Tuning an antibody Fv against an excisionase-family DNA-binding protein

The target is a DNA binding domain-containing protein of the excisionase family, from Actinomycetes.

Target sequence: MERKVMLAPRWYTMAQVAELLGYSVAKVKTLVYSGELRSLKDGGNRRILPQWVDEYVERKAAEPEALELVG

Starting Fv, with heavy chain (HC) and light chain (LC) each numbered sequentially: VH: EVQLEESGPELVRPGTSVKISCKASGYTFTSYLMGWVKQRPGHGFEWIGDIYPATGISTNNEKFRGKAILTADTSSSTAYMQLSSLTSEDSAVYFCAREDVDTGSFDYWGQGTSVTVSS VL: DIVLTQAAFSNPVTLGASASISCRSSKSLVGYGGTLALYWYLQKPGQSPQLLIYQGSNRASGAPDRFSGSGSGTDFTLRISRVEAEDVGVYYCAQTRDESITFGGGTKLEIK

Predicted complex (target, then binder):
Amino acid sequence: MERKVMLAPRWYTMAQVAELLGYSVAKVKTLVYSGELRSLKDGGNRRILPQWVDEYVERKAAEPEALELVG
Amino acid sequence: EVQLEESGPELVRPGTSVKISCKASGYTFTSYLMGWVKQRPGHGFEWIGDIYPATGISTNNEKFRGKAILTADTSSSTAYMQLSSLTSEDSAVYFCAREDVDTGSFDYWGQGTSVTVSS
Amino acid sequence: DIVLTQAAFSNPVTLGASASISCRSSKSLVGYGGTLALYWYLQKPGQSPQLLIYQGSNRASGAPDRFSGSGSGTDFTLRISRVEAEDVGVYYCAQTRDESITFGGGTKLEIK
């Protein structure tokens, strides 16, 4: 893949958030549609500020760890 | 066992509306997205949109804005799609399909609802 | 939208032989961490689609182990070893790299 100059986006799309967090787009849709990840609807487009992604990550990091079964 | 049961075939006239139901069982209806897909000979499959039943929030493929309205009734575990201003191009088989949030796949599909728009 | 291209027909195969079905994407389907957002579905005659392969190469629950998926960012292959009569149908690739989900045109598997 060629190296390219990247401008910092002022908004993320749900697909970009999925890439950033390592989630499926379906998972991000669920987070956005439930309100767990803050978003703004601009016409037909969902927009997520970078700070809202950071806030989500901080909330998830602050949750008590649950016992998990590695599958 | 996960099952999605769609409403029966529809024969309708141009310019009218139709509402297709998709009753879910065997899983927590409010925990998964429900997608809708159109299948027409010569056009393959087209994704119409999806809905999160717990909140009723949905997104349509831009091609179907104004054509399809997605809703859900959590008390009956039923998703709905209403198609409006029907034309012959809306004649198709319509599927509901559950979207697995972990894999992103459509892992369970309804049996399909045939809609025929005749003049 | 991301366009997925498939040939409409596979070469007819003899029962027990191998078949390969190709899907080409107009854009890379590689997500964060290298995950491939490419899926394979089979629609048998008169039936609803069923999931065979998710995320490029993982077999769905219930998919026979003779089905395998492989590929790189834009070129994907579904392989069917030891084709059986029940494998007859149309095979579709689909992508979830974007918010809009799109499907290939489908490839019909024929047995001679």

Nothing here is tested at the bench; all structures and effects on binding are computed predictions.

1. Q: What happens with HC D50G in CDR-H2 and LC E99S in CDR-L3? A: The mutant underperforms badly in silico, and the start remains the working design. HC D50 forms a salt bridge with target K29, while LC E99 hydrogen-bonds to the backbones of target M14 and K29. After the swaps, no reliable pose emerges. Removing two acids near a lysine may be the cause, though their effects cannot be separated.

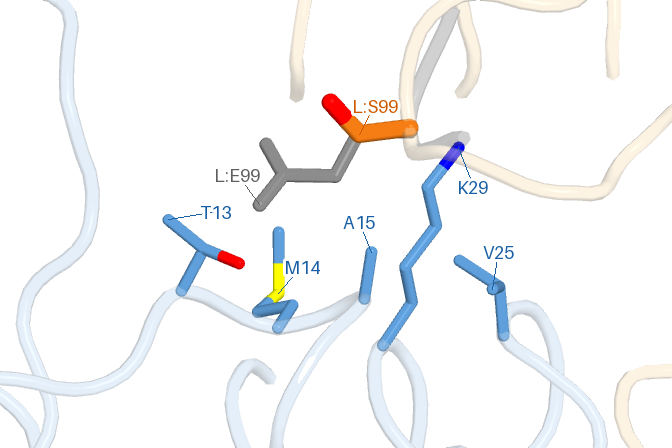
LC E99S overlaid on the earlier pose near target M14, A15 and K29, with the old side chain gray, the new one orange and target residues blue. Only one of the repeated predictions is pictured each time, with dashes for its possible hydrogen bonds; the text follows the consensus of the predictions, so the two can differ.

2. Q: How about HC I57A in CDR-H2 with LC E99W? A: Predicted affinity is about the same, so neither is kept. HC A57 still packs against target Y33. LC W99 gives up the hydrogen bond to target M14 but lies against M14, G44 and N45, and HC S58 and T59 gain contacts. Added packing may offset the lost bond.

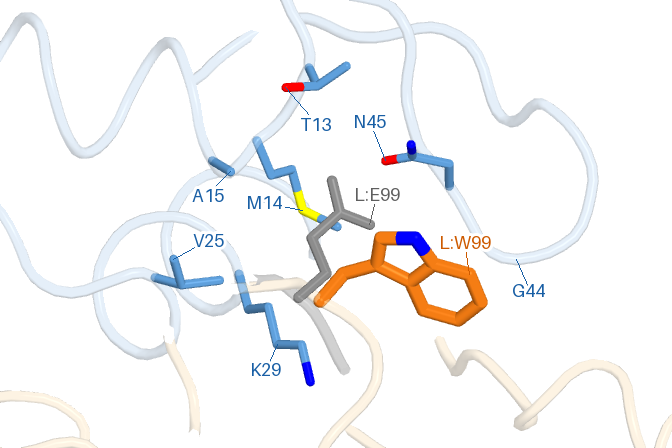
LC E99W with target M14, K29, G44 and N45.

3. Q: Suppose we combine HC E99N in CDR-H3, LC Y32L and A37W in CDR-L1, and LC R97K in CDR-L3? A: This mutant outperforms the start in silico and becomes the working design. LC W37 reaches target Y23 and S24, where alanine makes no lasting contact, and HC L33 and V101 pack more widely. Meanwhile, LC K97 loses the salt bridge to target E19, LC L32 retains only target G22, and HC N99 eases off target A26. The new aromatic surface plausibly outweighs these losses, but no swap is isolated.

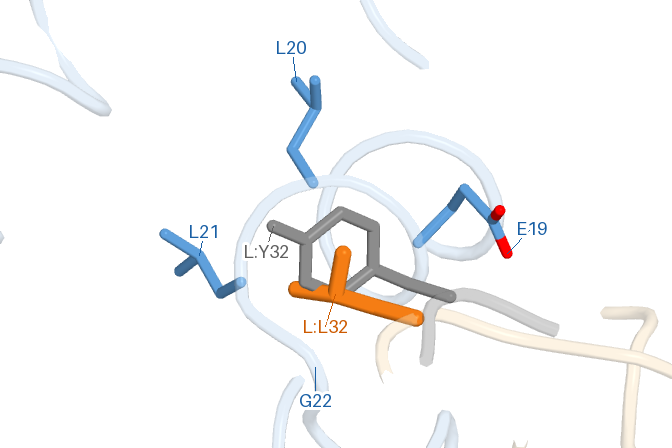
LC Y32L beside target E19 through G22.

4. Q: What do HC D50Q and T59G do together with LC V30Y and L32P? A: Predicted affinity is far lower, and all are dropped. No dependable pose is found. Glutamine lacks the charge that pairs with target K29, and glycine lacks the hydroxyl that bonds to target Y33. The LC swaps add bulk and rigidity near target E19 and G22, which could also contribute.

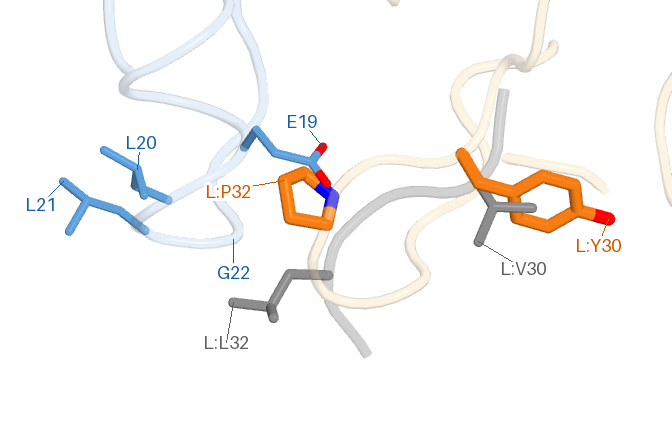
LC L32P and V30Y overlaid on the earlier pose, beside target E19 through G22.

5. Q: And HC D50E with HC I57V, both in CDR-H2? A: Predicted affinity is higher, and both enter the working design. HC E50 keeps the salt bridge to target K29 and now also packs against and hydrogen-bonds to target Y33. HC V57 rests on that tyrosine as isoleucine does. Glutamate's extra methylene seems to let one acid serve two partners, although valine may share the credit.

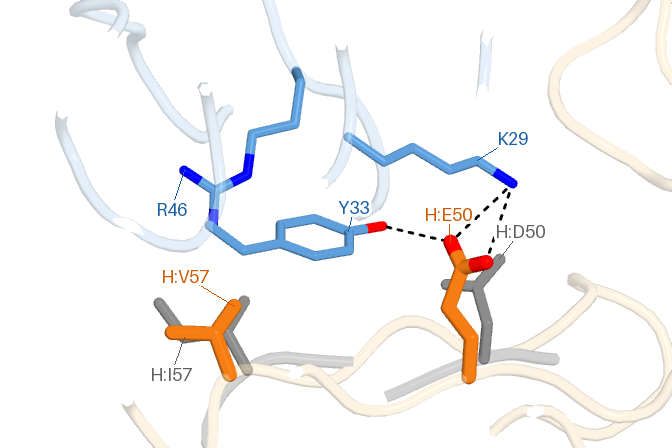
HC D50E and I57V with target K29, Y33 and R46.

6. Q: What comes of HC T59L in CDR-H2 and HC V101N in CDR-H3? A: The mutant performs on a par with the working design in silico and is set aside. Leucine forfeits the hydrogen bond to target Y33 and only brushes its neighbours. HC N101 shifts its packing from target A26 and T30 to K27, retaining the bond to S24. That bond uses the binder's backbone, which may explain the tolerance.

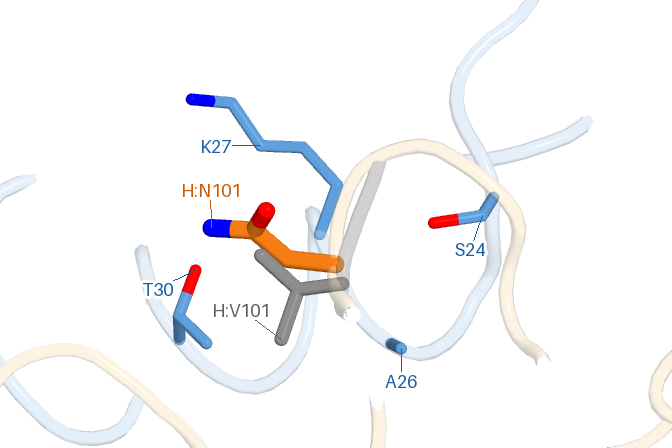
HC V101N with target S24, A26, K27 and T30.

7. Q: Where do HC Y52K and V57T, in CDR-H2, take us? A: Predicted affinity is much lower, so the working design stands. HC Y52 covers target T30, Y33 and S34, and HC V57 adjoins Y33, but the mutant has no trustworthy pose. A flexible cation and a polar threonine are probably poor substitutes on this helical face.

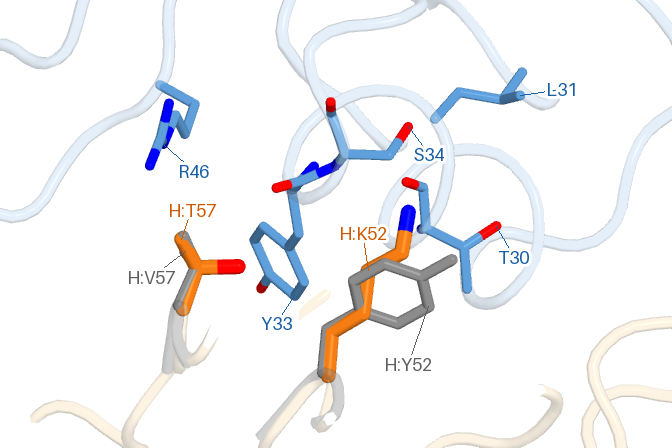
HC Y52K and V57T overlaid on the earlier pose, near target T30, Y33 and S34.

8. Q: What if HC D102S in CDR-H3 accompanies LC L32Q and E99W? A: Predicted affinity is essentially unchanged, and nothing carries forward. HC 102 stays peripheral. LC Q32 exchanges packing on target G22 for a backbone hydrogen bond to E19. LC W99 loses glutamate's bonds to target M14 and A15 but packs against M14 and G44, again suggesting an even trade.

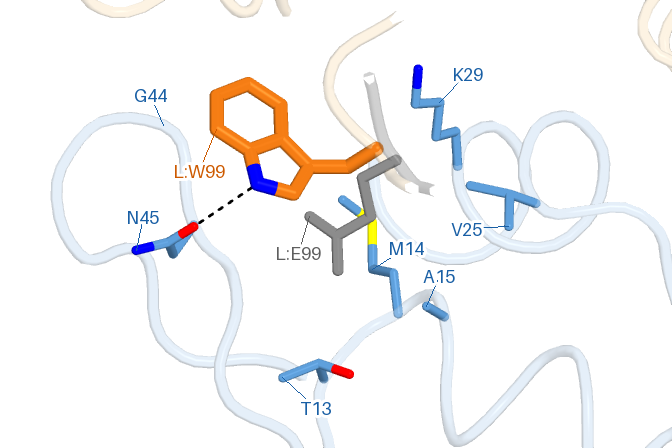
LC E99W with target M14, A15, K29 and G44.

9. Q: How does HC Y52V fare alongside LC T96D and D98S in CDR-L3? A: It underperforms heavily in silico and is discarded. HC V52 holds target Y33 but lets go of T30 and S34. HC L33 also loses target K29 and Y33, and HC E50 its hydrogen bond to Y33. Both LC positions remain marginal contacts, so the missing ring is the likelier cause; it may brace its neighbours too.

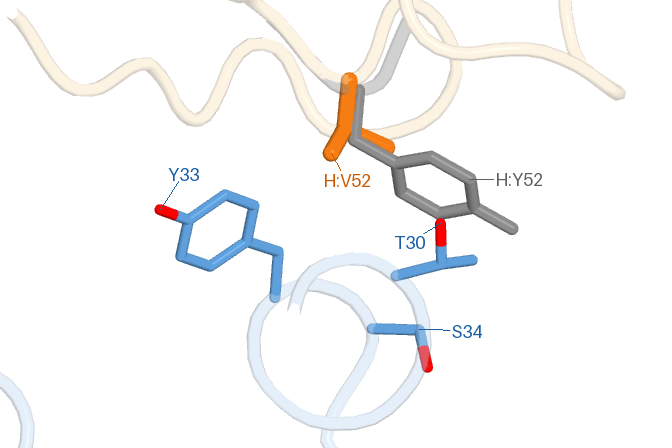
HC Y52V with target T30, Y33 and S34.

10. Q: What follows from HC E50I with LC L32F and E99G? A: Predicted affinity is far lower, leaving the working design as it is. The complex cannot be placed with confidence. Isoleucine offers neither a charge for target K29 nor a hydrogen bond for Y33, glycine removes the side chain meeting target M14 and A15, and phenylalanine adds bulk near G22. All three mutants without an acid at HC 50 lack a credible pose, though each carries other swaps.

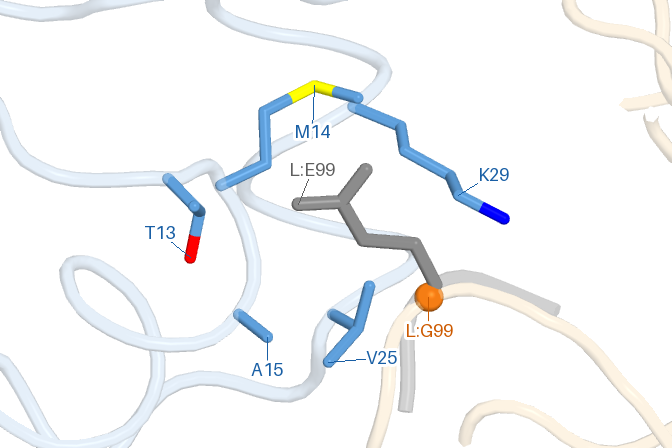
LC E99G overlaid on the earlier pose, near target M14, A15 and K29.

11. Q: What about two aromatics in CDR-L3, LC T96W and E99Y? A: The pair underperforms by a wide margin in silico and is not adopted. LC W96 presses against target V25, A26 and K29, where threonine only grazes V25. LC Y99 loses the bonds to target M14 and A15, and HC L33 loses target K29. Since a large ring at LC 99 is tolerated in other mutants, crowding by W96 is a reasonable suspect.

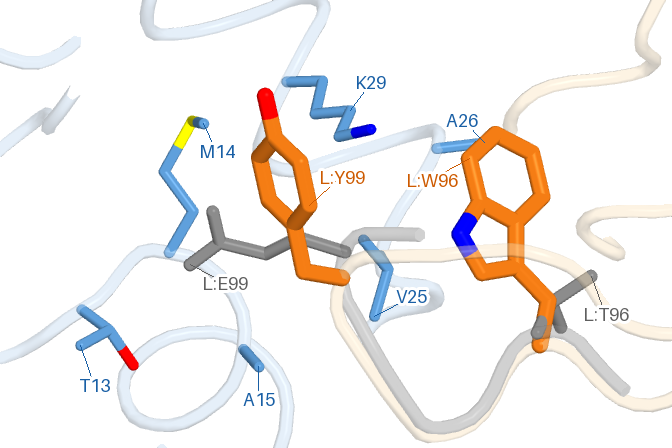
LC E99Y and T96W with target M14, V25, A26 and K29.

12. Q: What is the effect of HC L33V in CDR-H1 with LC L32P and D98I? A: Predicted affinity is much lower, and we keep none of them. HC L33 spans target A26, K29, T30 and Y33, whereas the shorter valine reaches only Y33. LC P32 packs against target E19 and G22, and LC I98 stays marginal. LC W37 slips off target Y23 and LC E99 loses its bonds to M14 and A15, suggesting a disturbance across both chains.

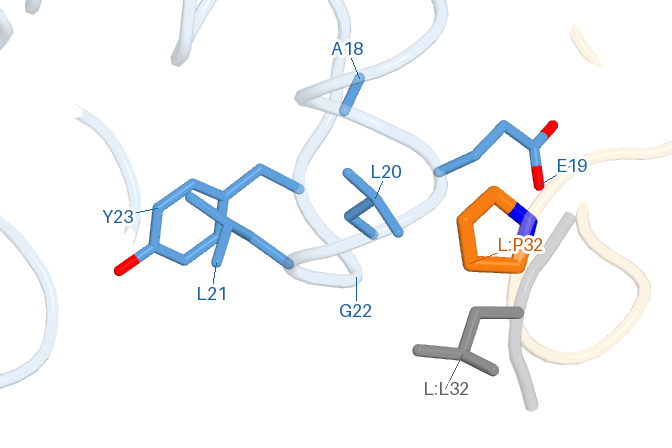
LC L32P beside target E19, G22 and Y23.

13. Q: How do HC Y52W, V57A and D102E behave with LC K97R? A: This mutant underperforms in silico and is left behind. HC W52 and A57 keep their predecessors' partners, while new salt bridges join HC E102 to target K27 and LC R97 to target E19. The one evident loss is HC L33 against target K29. The contacts do not readily explain the result, although exposed salt bridges often add little in water.

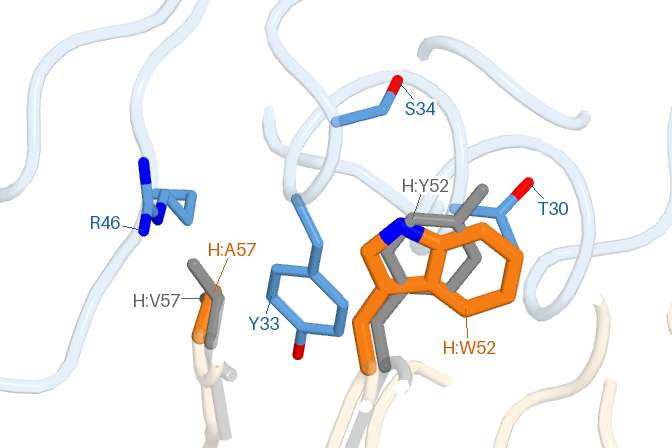
HC Y52W and V57A with target T30, Y33 and S34.

14. Q: What does HC L33P do when paired with HC G104Y in CDR-H3? A: Predicted affinity is far lower, so both are rejected. No convincing pose results. Proline removes leucine's reach along the target helix and constrains the backbone, while tyrosine puts a ring where glycine skims target S24 and A26. Either could upset the fit.

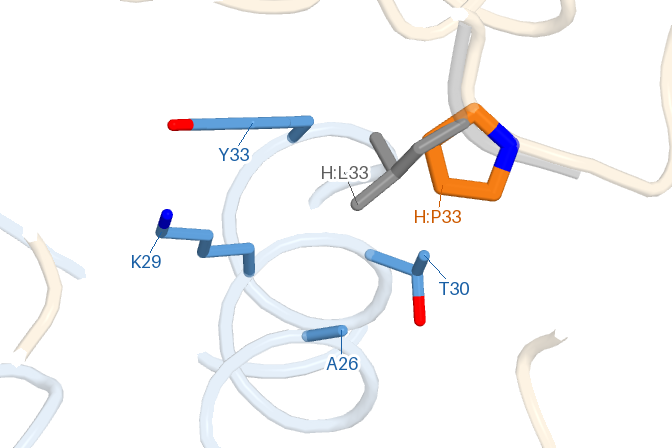
HC L33P overlaid on the earlier pose, near target A26, K29, T30 and Y33.

15. Q: What do we get from HC N99Q with LC L32S and, in CDR-L3, LC S100K? A: The mutant outperforms the working design in silico and replaces it. The longer HC Q99 packs against target A26, which asparagine only brushes. LC S32 trades packing on target G22 for hydrogen bonds with E19, involving the backbone of each. HC V101 leaves target A26 but gains a backbone-to-backbone bond with K27. LC K100, like serine, makes no persistent contact. A closer polar fit may explain the gain, which belongs to the set.

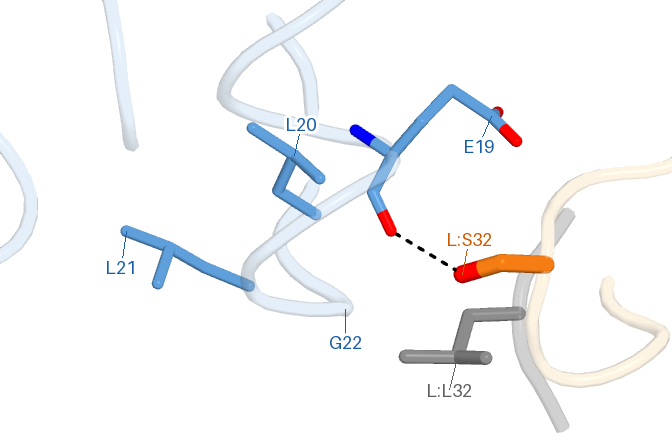
LC L32S beside target E19 through G22.

16. Q: What happens when HC L33G meets HC Y52W? A: Predicted affinity is much lower, and the working design is retained. Glycine makes no stable contact. HC W52 takes over leucine's partners, target A26, K29, T30 and Y33, but leaves S34, and HC E50 and T55 lose their hydrogen bonds to target Y33. One large ring apparently cannot do the work of two well-placed side chains.

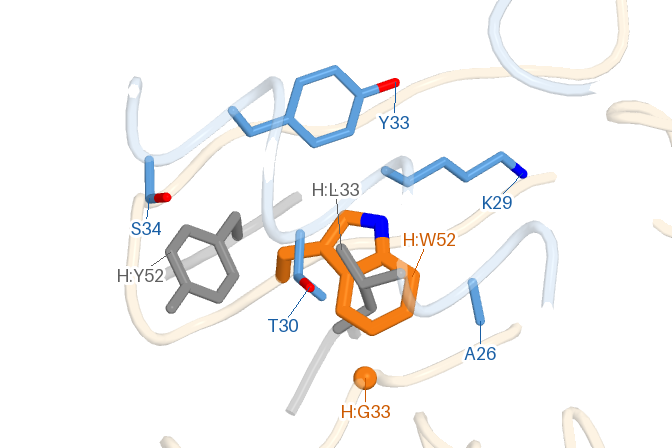
HC Y52W and L33G with target A26, K29, T30, Y33 and S34.

17. Q: And HC L33D and S58N together with LC T96N and K97N? A: They underperform severely in silico and go no further. HC D33 hydrogen-bonds to target T30 and touches Y33, but abandons A26 and K29. The three asparagines make only glancing contacts, and LC E99 loses target A15. Placing a charge where leucine packs probably costs more than the new bond returns.

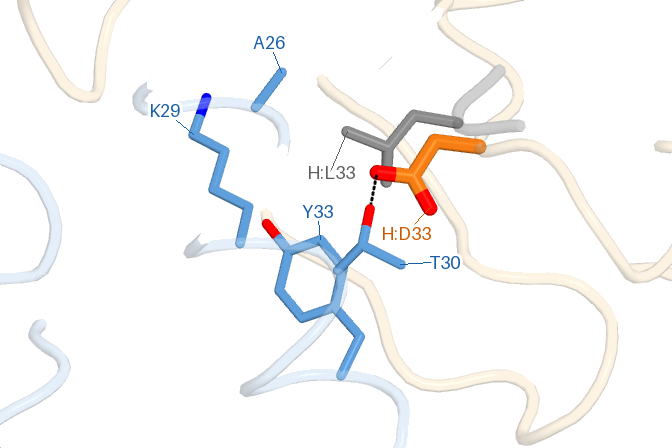
HC L33D with target A26, K29, T30 and Y33.

18. Q: How do HC V57L and S58V fare with LC K97W and E99K? A: Predicted affinity is far lower, and none is kept. HC L57 still meets target Y33, while HC V58 and LC W97 hardly engage. LC K99 exchanges the bonds to target M14 and A15 for bonds to G44 and N45. Reversing the charge near target K29 may be unfavorable, but the other swaps cloud that reading.

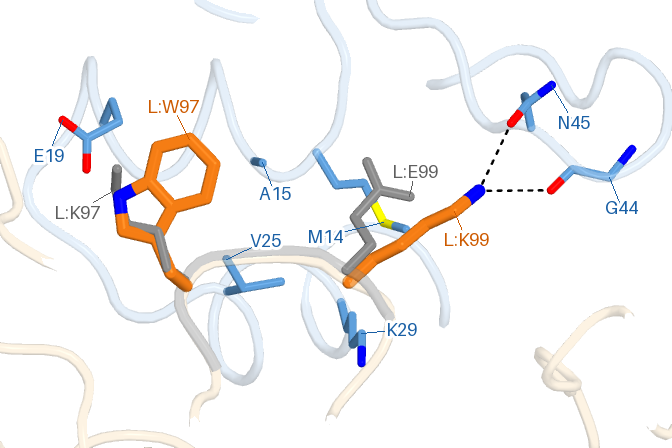
LC E99K and K97W with target M14, A15, E19, K29, G44 and N45.

The best design overall is mutant 15, carrying HC D50E, I57V and E99Q with LC Y32S, A37W, R97K and S100K. It far outperforms the start in silico, with a confidently predicted interface.

Final sequence: VH: EVQLEESGPELVRPGTSVKISCKASGYTFTSYLMGWVKQRPGHGFEWIGEIYPATGVSTNNEKFRGKAILTADTSSSTAYMQLSSLTSEDSAVYFCARQDVDTGSFDYWGQGTSVTVSS VL: DIVLTQAAFSNPVTLGASASISCRSSKSLVGSGGTLWLYWYLQKPGQSPQLLIYQGSNRASGAPDRFSGSGSGTDFTLRISRVEAEDVGVYYCAQTKDEKITFGGGTKLEIK

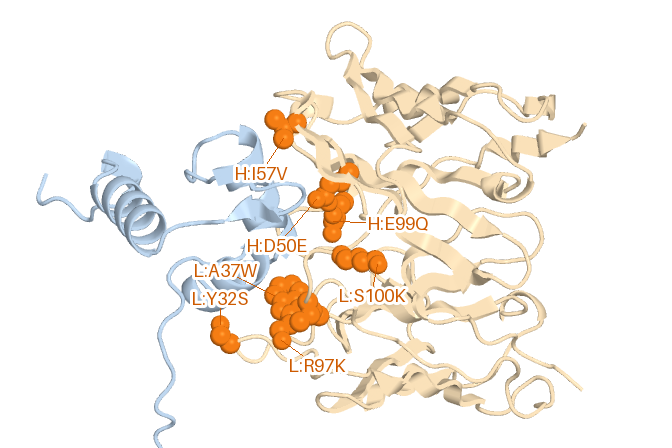
The whole final complex, with the target pale blue, the binder pale orange and side chains that differ from the start as orange spheres.

What does this target want from a binder? The predictions favor a close fit to the target helix bearing A26, K29, T30 and Y33. That means leucine at HC 33, tyrosine at HC 52 and an acid at HC 50, preferably glutamate, which reaches both K29 and Y33. A small nonpolar residue at HC 57 and threonines at HC 55 and 59 surround target Y33, though HC 59 appears replaceable. HC Q99 meets target A26, the HC 101 backbone bonds to target S24 and K27, and framework HC R65 reaches target G44.

On the LC, the predictions favor tryptophan at 37 against target Y23 and S24, serine at 32 beside E19, and glutamate at 99 for the M14 and A15 backbone, with tryptophan tolerated there.

They disfavor removing the acid at HC 50, replacing HC L33 or Y52, and perhaps adding bulk at LC 96 or positive charge at LC 99. Extra salt bridges at the edge bring no evident predicted gain. Because every mutant combines swaps, these preferences remain inferences.